# Fitting a minibinder to an Acinetobacter DUF4189 protein

The binder covers a surface of the Acinetobacter DUF4189 domain-containing protein made of an exposed strand, neighbouring loops and a short helical patch.

Target sequence: MVWEMFRKVLGISILSVFSMSIYADQCFFANTKNNIQKCTIDEGFSAGTRKVVLNIANKEYLIAYEHCQNELSEQGCNKAEIQVNGGATLKAKSYLRNGQNKQMISDQQWSSSSFDCVKSLNNKVDICWN

Starting binder, 70 residues: QRRQFFGASPEEMQEELEGFQELVREKAEEVKAKYSALEQARGVLEAAWHRHLGTAFEEEKKEFVDEVLQ

Co-folded model of the target and the binder:
């Protein structure tokens, strides 16, 4: 019993470590070829709103979500802002993409493998992460 | 690849969690009425949770959403 539990634990641990190495943070620009690129993703809260900092392609993207405490609608609260390298604030909208085929989805289709996305209203920035 | 959180203390995060849960409970009947298919209602609630709280409290999310949609 102990020996078999030991072997199973070691096997599970080995596979888990290997799997975690495969699932690094994933980012892509949805207005290009949608190729996954290496990035870092930091999440935070400030003044009661979610913030996300992405570092990708030697640039820093700060994403600030609007506070949505009072609405659970089909469209949801999708207003956001993007700052690139601390530059001018771009008004943006958040949306989702499928984690496997990267096609746009609605909130009803969200899953933990989905990509979070924000697209600036001027269409110059369209970035996704998971 | 680890999701990290900054800016808010554990107490502030707990307050955000509890405030969001209270909002959802107040709106539960509207959500269940609007999204008659259980899968659609679940997706809407989980997407809103994720948008508000990020990856914080993922285990609590599943239990809470199941409770609200029961």
């Amino acid at each position: 019993m102990v020996w078999e539990m030991f072997r199973k634990v070691l096997g599970i641990s080995i596979l888990s470590v290997f799997s975690m190495s495969i699932y690094a943070d994933q980012c892509f620009f949805a207005n290009t070829k949608n190729n996954i690129q290496k990035c870092t993703i930091d999440e935070g809260f400030s003044a009661g709103t979610r913030k996300v900092v992405l570092n990708i392609a030697n640039k820093e993207y700060l994403i600030a979500y609007e506070h949505c405490q009072n609405e659970l609608s089909e469209q949801g609260c999708n207003k956001a802002e993007i700052q690139v390298n601390g530059g001018a604030t771009l008004k943006a909208k958040s949306y989702l993409r499928n984690g496997q085929n990267k096609q746009m989805i609605s909130d009803q289709q969200w899953s933990s493998s989905s990509f979070d996305c924000v697209k600036s209203l001027n269409n110059k920035v369209d970035i996704c992460w998971n | 690849q680890r999701r990290q959180f900054f800016g808010a203390s554990p107490e502030e995060m707990q307050e955000e969690l509890e405030g969001f849960q209270e909002l959802v409970r107040e709106k539960a009947e509207e959500v269940k009425a609007k999204y008659s298919a259980l899968e659609q209602a679940r997706g809407v609630l989980e997407a809103a949770w994720h948008r508000h709280l990020g990856t914080a409290f993922e285990e609590e999310k599943k239990e809470f959403v199941d409770e609200v949609l029961q």

The binder's first strand pairs with the target strand at Glu43 and Phe45. Its first helix covers target Leu72, and its second lies against target Asp107, Gln108 and Trp110. All structures and outcomes here are computed predictions, unverified by experiment. Each candidate is made from the current lead, the best design so far.

## The paired strand and second helix

The first candidate combines Phe6Asn, His52Met and Lys61Ile. Binder Phe6 rests on target Asp42, Glu43, Gly44 and Val53, while His52 grazes target Phe45 and Lys61 grazes Trp110. In the model, these edits render the binder far less sticky toward the target. No reliable binding arrangement emerges, plausibly because asparagine cannot replace the ring's broad packing surface.

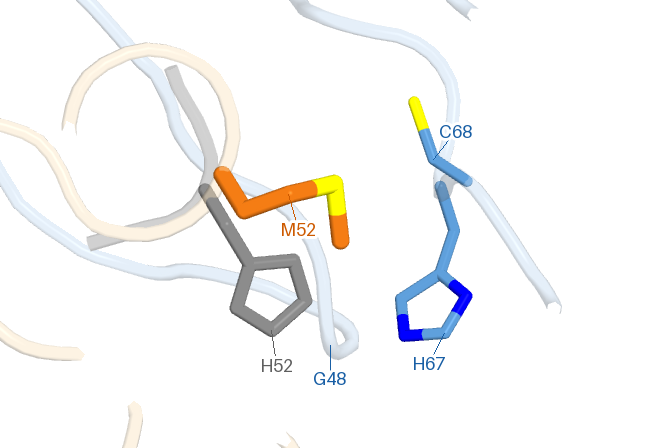
His52Met near target Gly48, His67 and Cys68, with the old side chain gray, the new one orange and target residues blue. In every panel, a dashed line is a polar contact in that particular model; the text follows the consensus of the predictions, so the two can differ.

Gln40Phe and Gly54Asp alter a second-helix residue that lies against target Gln108 and a loop glycine close to target Glu43 and Arg50. This variant is predicted to bind far less strongly than the lead. Its placement is uncertain; aspartate could strain the loop or repel Glu43.

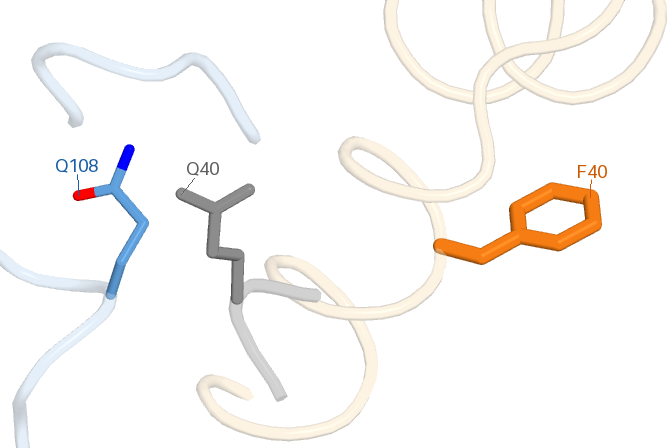
Gln40Phe beside target Gln108, with the variant laid onto the earlier pose.

Phe6Tyr and His50Phe change the strand's ring and a second-helix histidine that touches target Trp110 and hydrogen-bonds to Asp116. Set against the current lead, the pair is predicted to underperform badly. The model cannot settle on a complex. Phenylalanine cannot make histidine's side-chain hydrogen bond, and tyrosine's hydroxyl may also fit poorly.

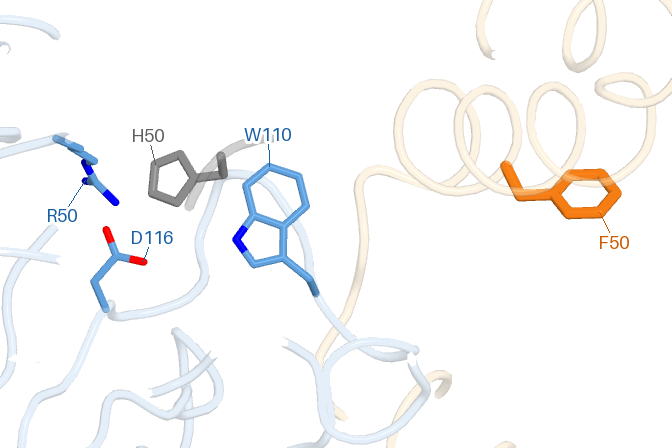
His50Phe among target Arg50, Trp110 and Asp116, with the variant laid onto the earlier pose.

Next come Gln4Lys, Lys34His and Phe64Val. Binder Gln4 pairs its backbone with target Glu43, Lys34 brushes target Ser73, and Phe64, in the third helix, has no steady target contact. With these edits in place, the target is predicted to be engaged better than by the current lead, and all three carry forward. Lys4 adds a backbone hydrogen bond to target Asp42, and binder Tyr35 gains a hydrogen bond to Gln108, although Phe5 loses its backbone bond to Glu43. A positive charge may suit this acidic strand, but no edit is isolated.

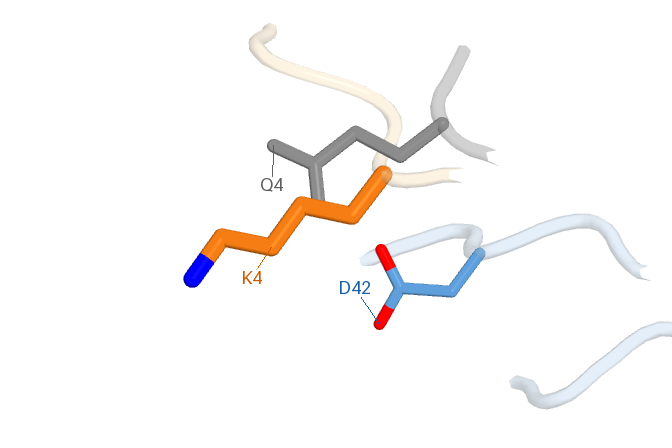
Gln4Lys beside target Asp42.

## The helices and their neighbours

Glu22Ala changes a first-helix residue with no lasting target contact, while Gly43Ala adds a methyl group where the second helix skims target Asp107, Gln108 and Trp110. With both in place, the binder is expected to fall far short of the current lead. No dependable complex is found, so contacts cannot explain the loss.

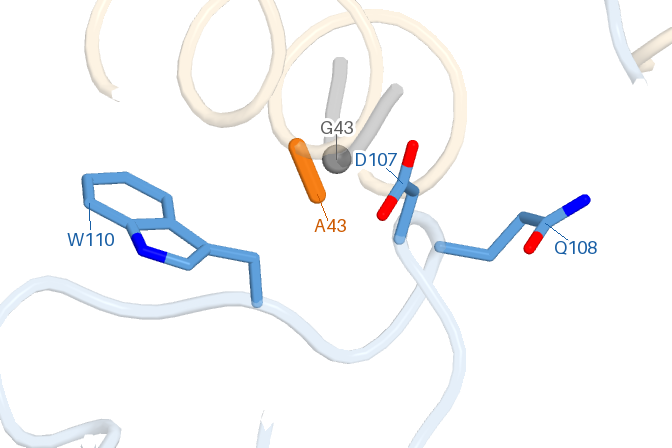
Gly43Ala near target Asp107, Gln108 and Trp110.

Phe6His, Tyr35Met and Arg51Glu span the site. Binder Phe6 covers the target strand, Tyr35 bonds to target Gln108, and Arg51 forms a salt bridge with target Asp107. The edits are predicted to render the binder much less sticky. It finds no clear placement, and a likely contributor is the charge reversal, which puts one acid near another.

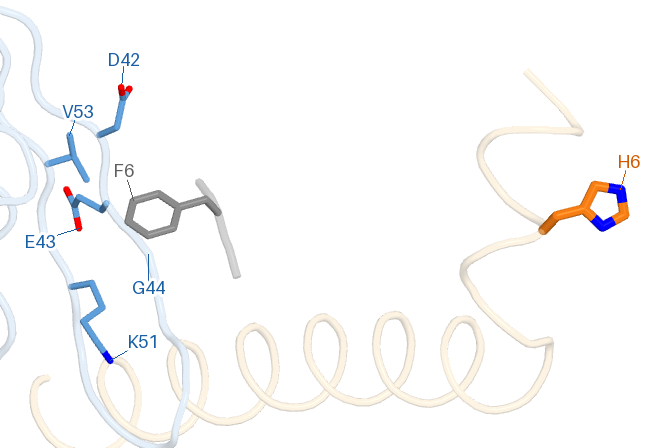
Phe6His among target Asp42, Glu43, Gly44, Lys51 and Val53, with the variant laid onto the earlier pose.

Glu22Ala and Gly43Ala return, now with Leu38Glu in the second helix. Of the old residues, only Gly43 keeps even a light touch on the target. This variant is predicted to bind more strongly, and it becomes the current lead. Ala43 nestles against target Gln108, and first-helix contacts with target Asn70 and Leu72 are gained, though Tyr35 loses its hydrogen bond. Only Leu38Glu separates this candidate from the earlier pair, yet Glu38 makes no steady target contact. Its effect may be indirect, through charge or helix stability.

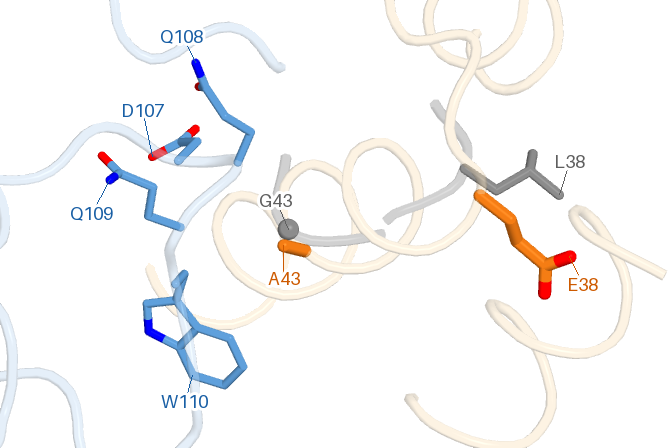
Gly43Ala and Leu38Glu with target Asp107, Gln108, Gln109 and Trp110.

Phe5Tyr, Glu16Phe and Ala47Val all enlarge side chains. Binder Phe5 touches target Glu43 and Gly44, Glu16 touches Phe45, and Ala47 sits against Asp107 and Trp110. The set's predicted standing is far below the current lead. Phe16 now also reaches target Gly48 and His67, and Val47 reaches Leu96, but binder Arg3 and Arg51 lose hydrogen bonds to the target backbone. Added bulk may shift the binder enough to loosen these anchors.

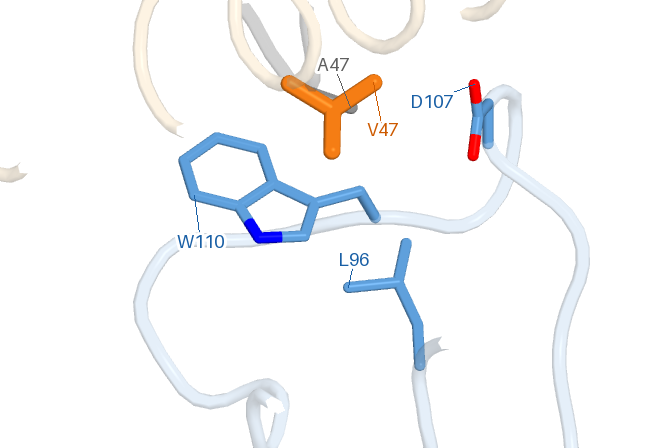
Ala47Val among target Leu96, Asp107 and Trp110.

Phe20Tyr and Leu45Tyr accompany another Arg51Glu. Binder Phe20 leans on target Leu72, Leu45 just reaches it, and Arg51 bonds to its backbone as well as to Cys77 and Asp107. With these edits, modelled engagement of the target is far worse than by the current lead. No convincing arrangement appears. Charge reversal is again suspect, although polar hydroxyls may also suit the leucine poorly.

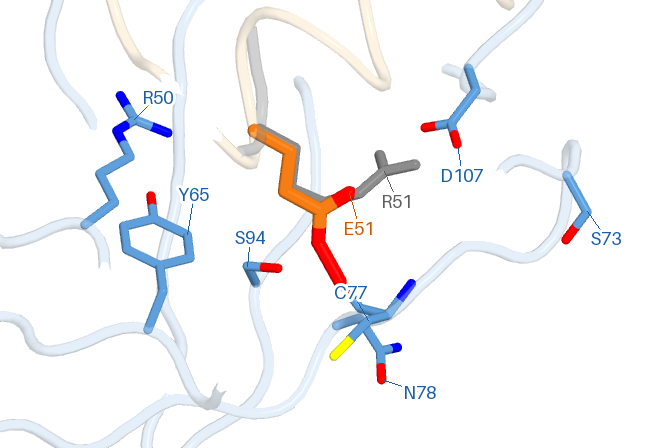
Arg51Glu with target residues including Tyr65, Cys77 and Asp107.

Lys4Arg, Ala47Ser and Leu53Tyr alter residues that meet the target at Asp42 and Glu43, at Asp107 and Trp110, and at Phe45, respectively. With them in place, the binder is predicted to roughly match the current lead, which stays. Arg4 loses the bond to Asp42, while Ser47 and Tyr53 keep their predecessors' partners. Serine appears small enough for position 47.

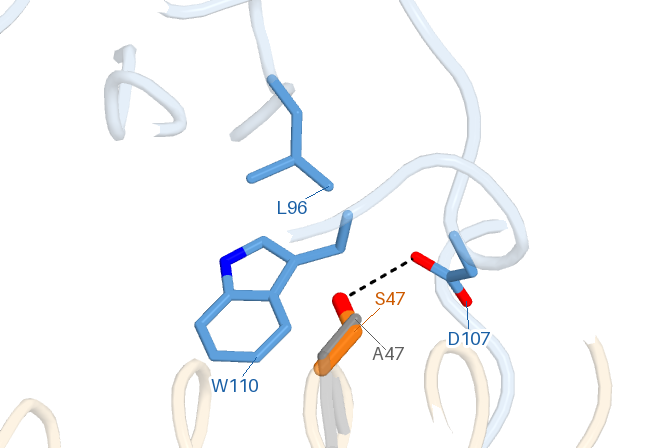
Ala47Ser among target Leu96, Asp107 and Trp110.

Ala8Ile and Ala43Leu enlarge two alanines, one in a loop that bonds to the backbone of target Phe45, the other against target Gln108. In the model, they render the binder far less sticky. Both still touch their partners, but the backbone bond disappears and binder Gln40 loses contact with Gln108. The larger side chains may hold the surfaces apart.

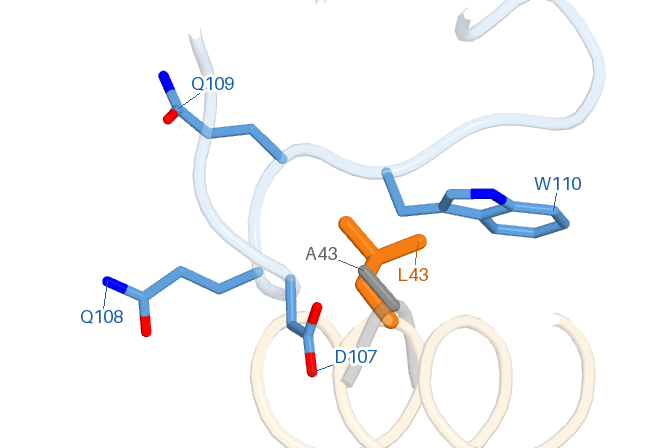
Ala43Leu near target Asp107, Gln108, Gln109 and Trp110.

## The amino terminus and the surroundings of target Phe45

Arg3His, Leu23Lys and His50Gln come together. Binder Arg3 forms salt bridges with target Asp25 and Glu43, Leu23 covers Asn70 and Leu72, and His50 bonds to Asp116. The variant is expected to bind about as strongly as the lead and is not kept. His3 loses the salt bridges but bonds to the backbone of target Ile41, and Lys23 has no stable partner. Gln50 preserves histidine's contacts, suggesting that hydrogen bonding matters more here than a ring.

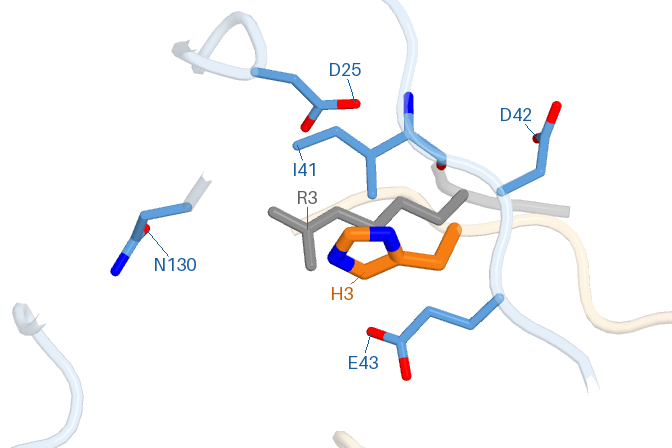
Arg3His with target Asp25, Ile41, Asp42, Glu43 and Asn130.

His34Lys restores a first-helix lysine where histidine makes no steady contact, and Leu53Phe changes a residue touching target Phe45. Set against the current lead, the pair is predicted to outperform it, and both edits carry forward. Phe53 keeps the contact, and binder Phe5 now joins it on Phe45. Since Lys34 gains no target partner, aromatic packing is the likelier explanation, though neither edit is tested alone.

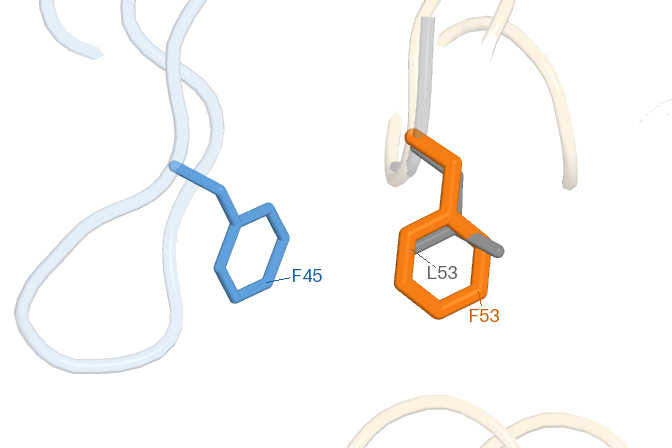
Leu53Phe beside target Phe45.

Arg3Tyr and Phe53Trp replace the arginine bridging target Asp25 and Glu43 and enlarge the ring on Phe45. With these edits, the target is expected to be engaged about as well as by the current lead, which is retained. Trp53 stays on Phe45, Tyr3 lies along target Glu43 to Phe45, and two hydrogen bonds from the binder strand are lost. Binder Arg2 takes over the Asp25 salt bridge, which may compensate.

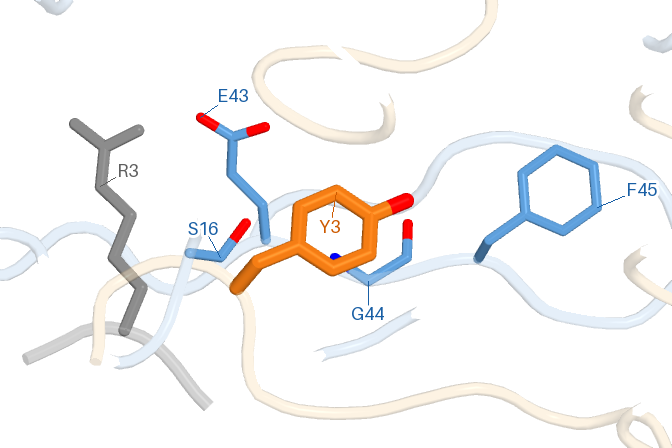
Arg3Tyr near target Ser16, Glu43, Gly44 and Phe45, with the old binder laid onto the new pose.

Lys4Gln, Gln40Glu and Phe53Leu alter residues touching target Asp42, Gln108 and Phe45, respectively. With them in place, the binder is predicted to underperform the current lead. Glu40 and Leu53 keep their partners, but Gln4 lets go of Asp42, and binder Phe5 and His52 leave Phe45. This fits a benefit from Lys4 and Phe53, although a new acid near target Asp107 could also contribute.

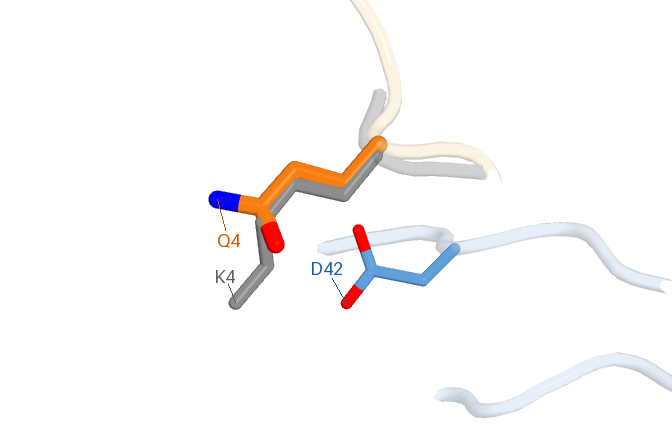
Lys4Gln beside target Asp42.

Glu46Tyr and Gly54Gln change a second-helix residue resting on target Trp110 and the loop glycine near target Glu43 and Arg50. The variant is predicted to bind far less strongly. Its position on the target is unresolved. Both replacements of Gly54 accompany large losses, so the loop may need glycine's small size or flexibility, though each comes with another edit.

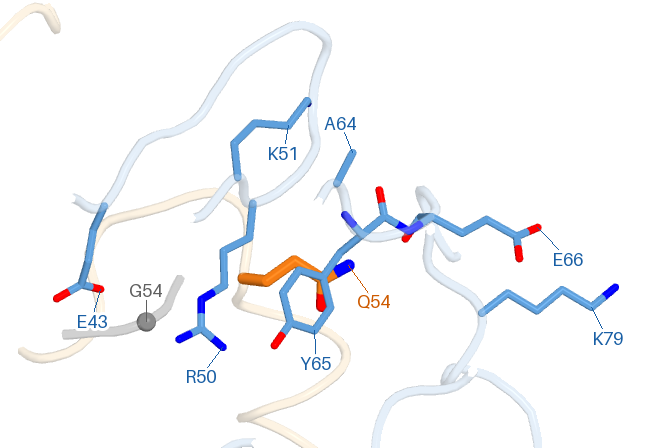
Gly54Gln with target residues including Glu43, Arg50 and Lys51, with the variant laid onto the earlier pose.

## The whole interface

The best design is the lead established by His34Lys and Leu53Phe. It differs from the start by Gln4Lys, Glu22Ala, Leu38Glu, Gly43Ala, Leu53Phe and Phe64Val. It is predicted to bind far better than the starting binder, with a confidently modelled interface.

Final sequence: QRRKFFGASPEEMQEELEGFQALVREKAEEVKAKYSAEEQARAVLEAAWHRHFGTAFEEEKKEVVDEVLQ

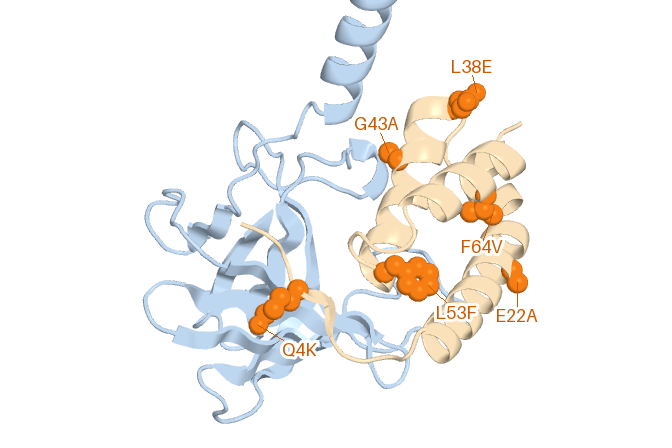
The final complex, with the target pale blue, the binder pale orange and side chains that differ from the start as orange spheres.

Because edits come in groups, most single-position preferences are inferences. The predictions favor a binder strand paired with target Glu43 and Phe45, with phenylalanine at position 6 and positive side chains near target Asp25, Asp42 and Glu43. They also favor an aromatic residue at position 53 against target Phe45, and first-helix packing over target Leu72.

On the second helix, they favor Arg51 opposite target Asp107, a hydrogen-bonding histidine or glutamine at position 50, and small residues at 43 and 47, with Glu38 accompanying Ala43. They argue against reversing the charge at position 51, replacing Phe6 or Gly54, and placing bulky side chains at 8, 43 or 47.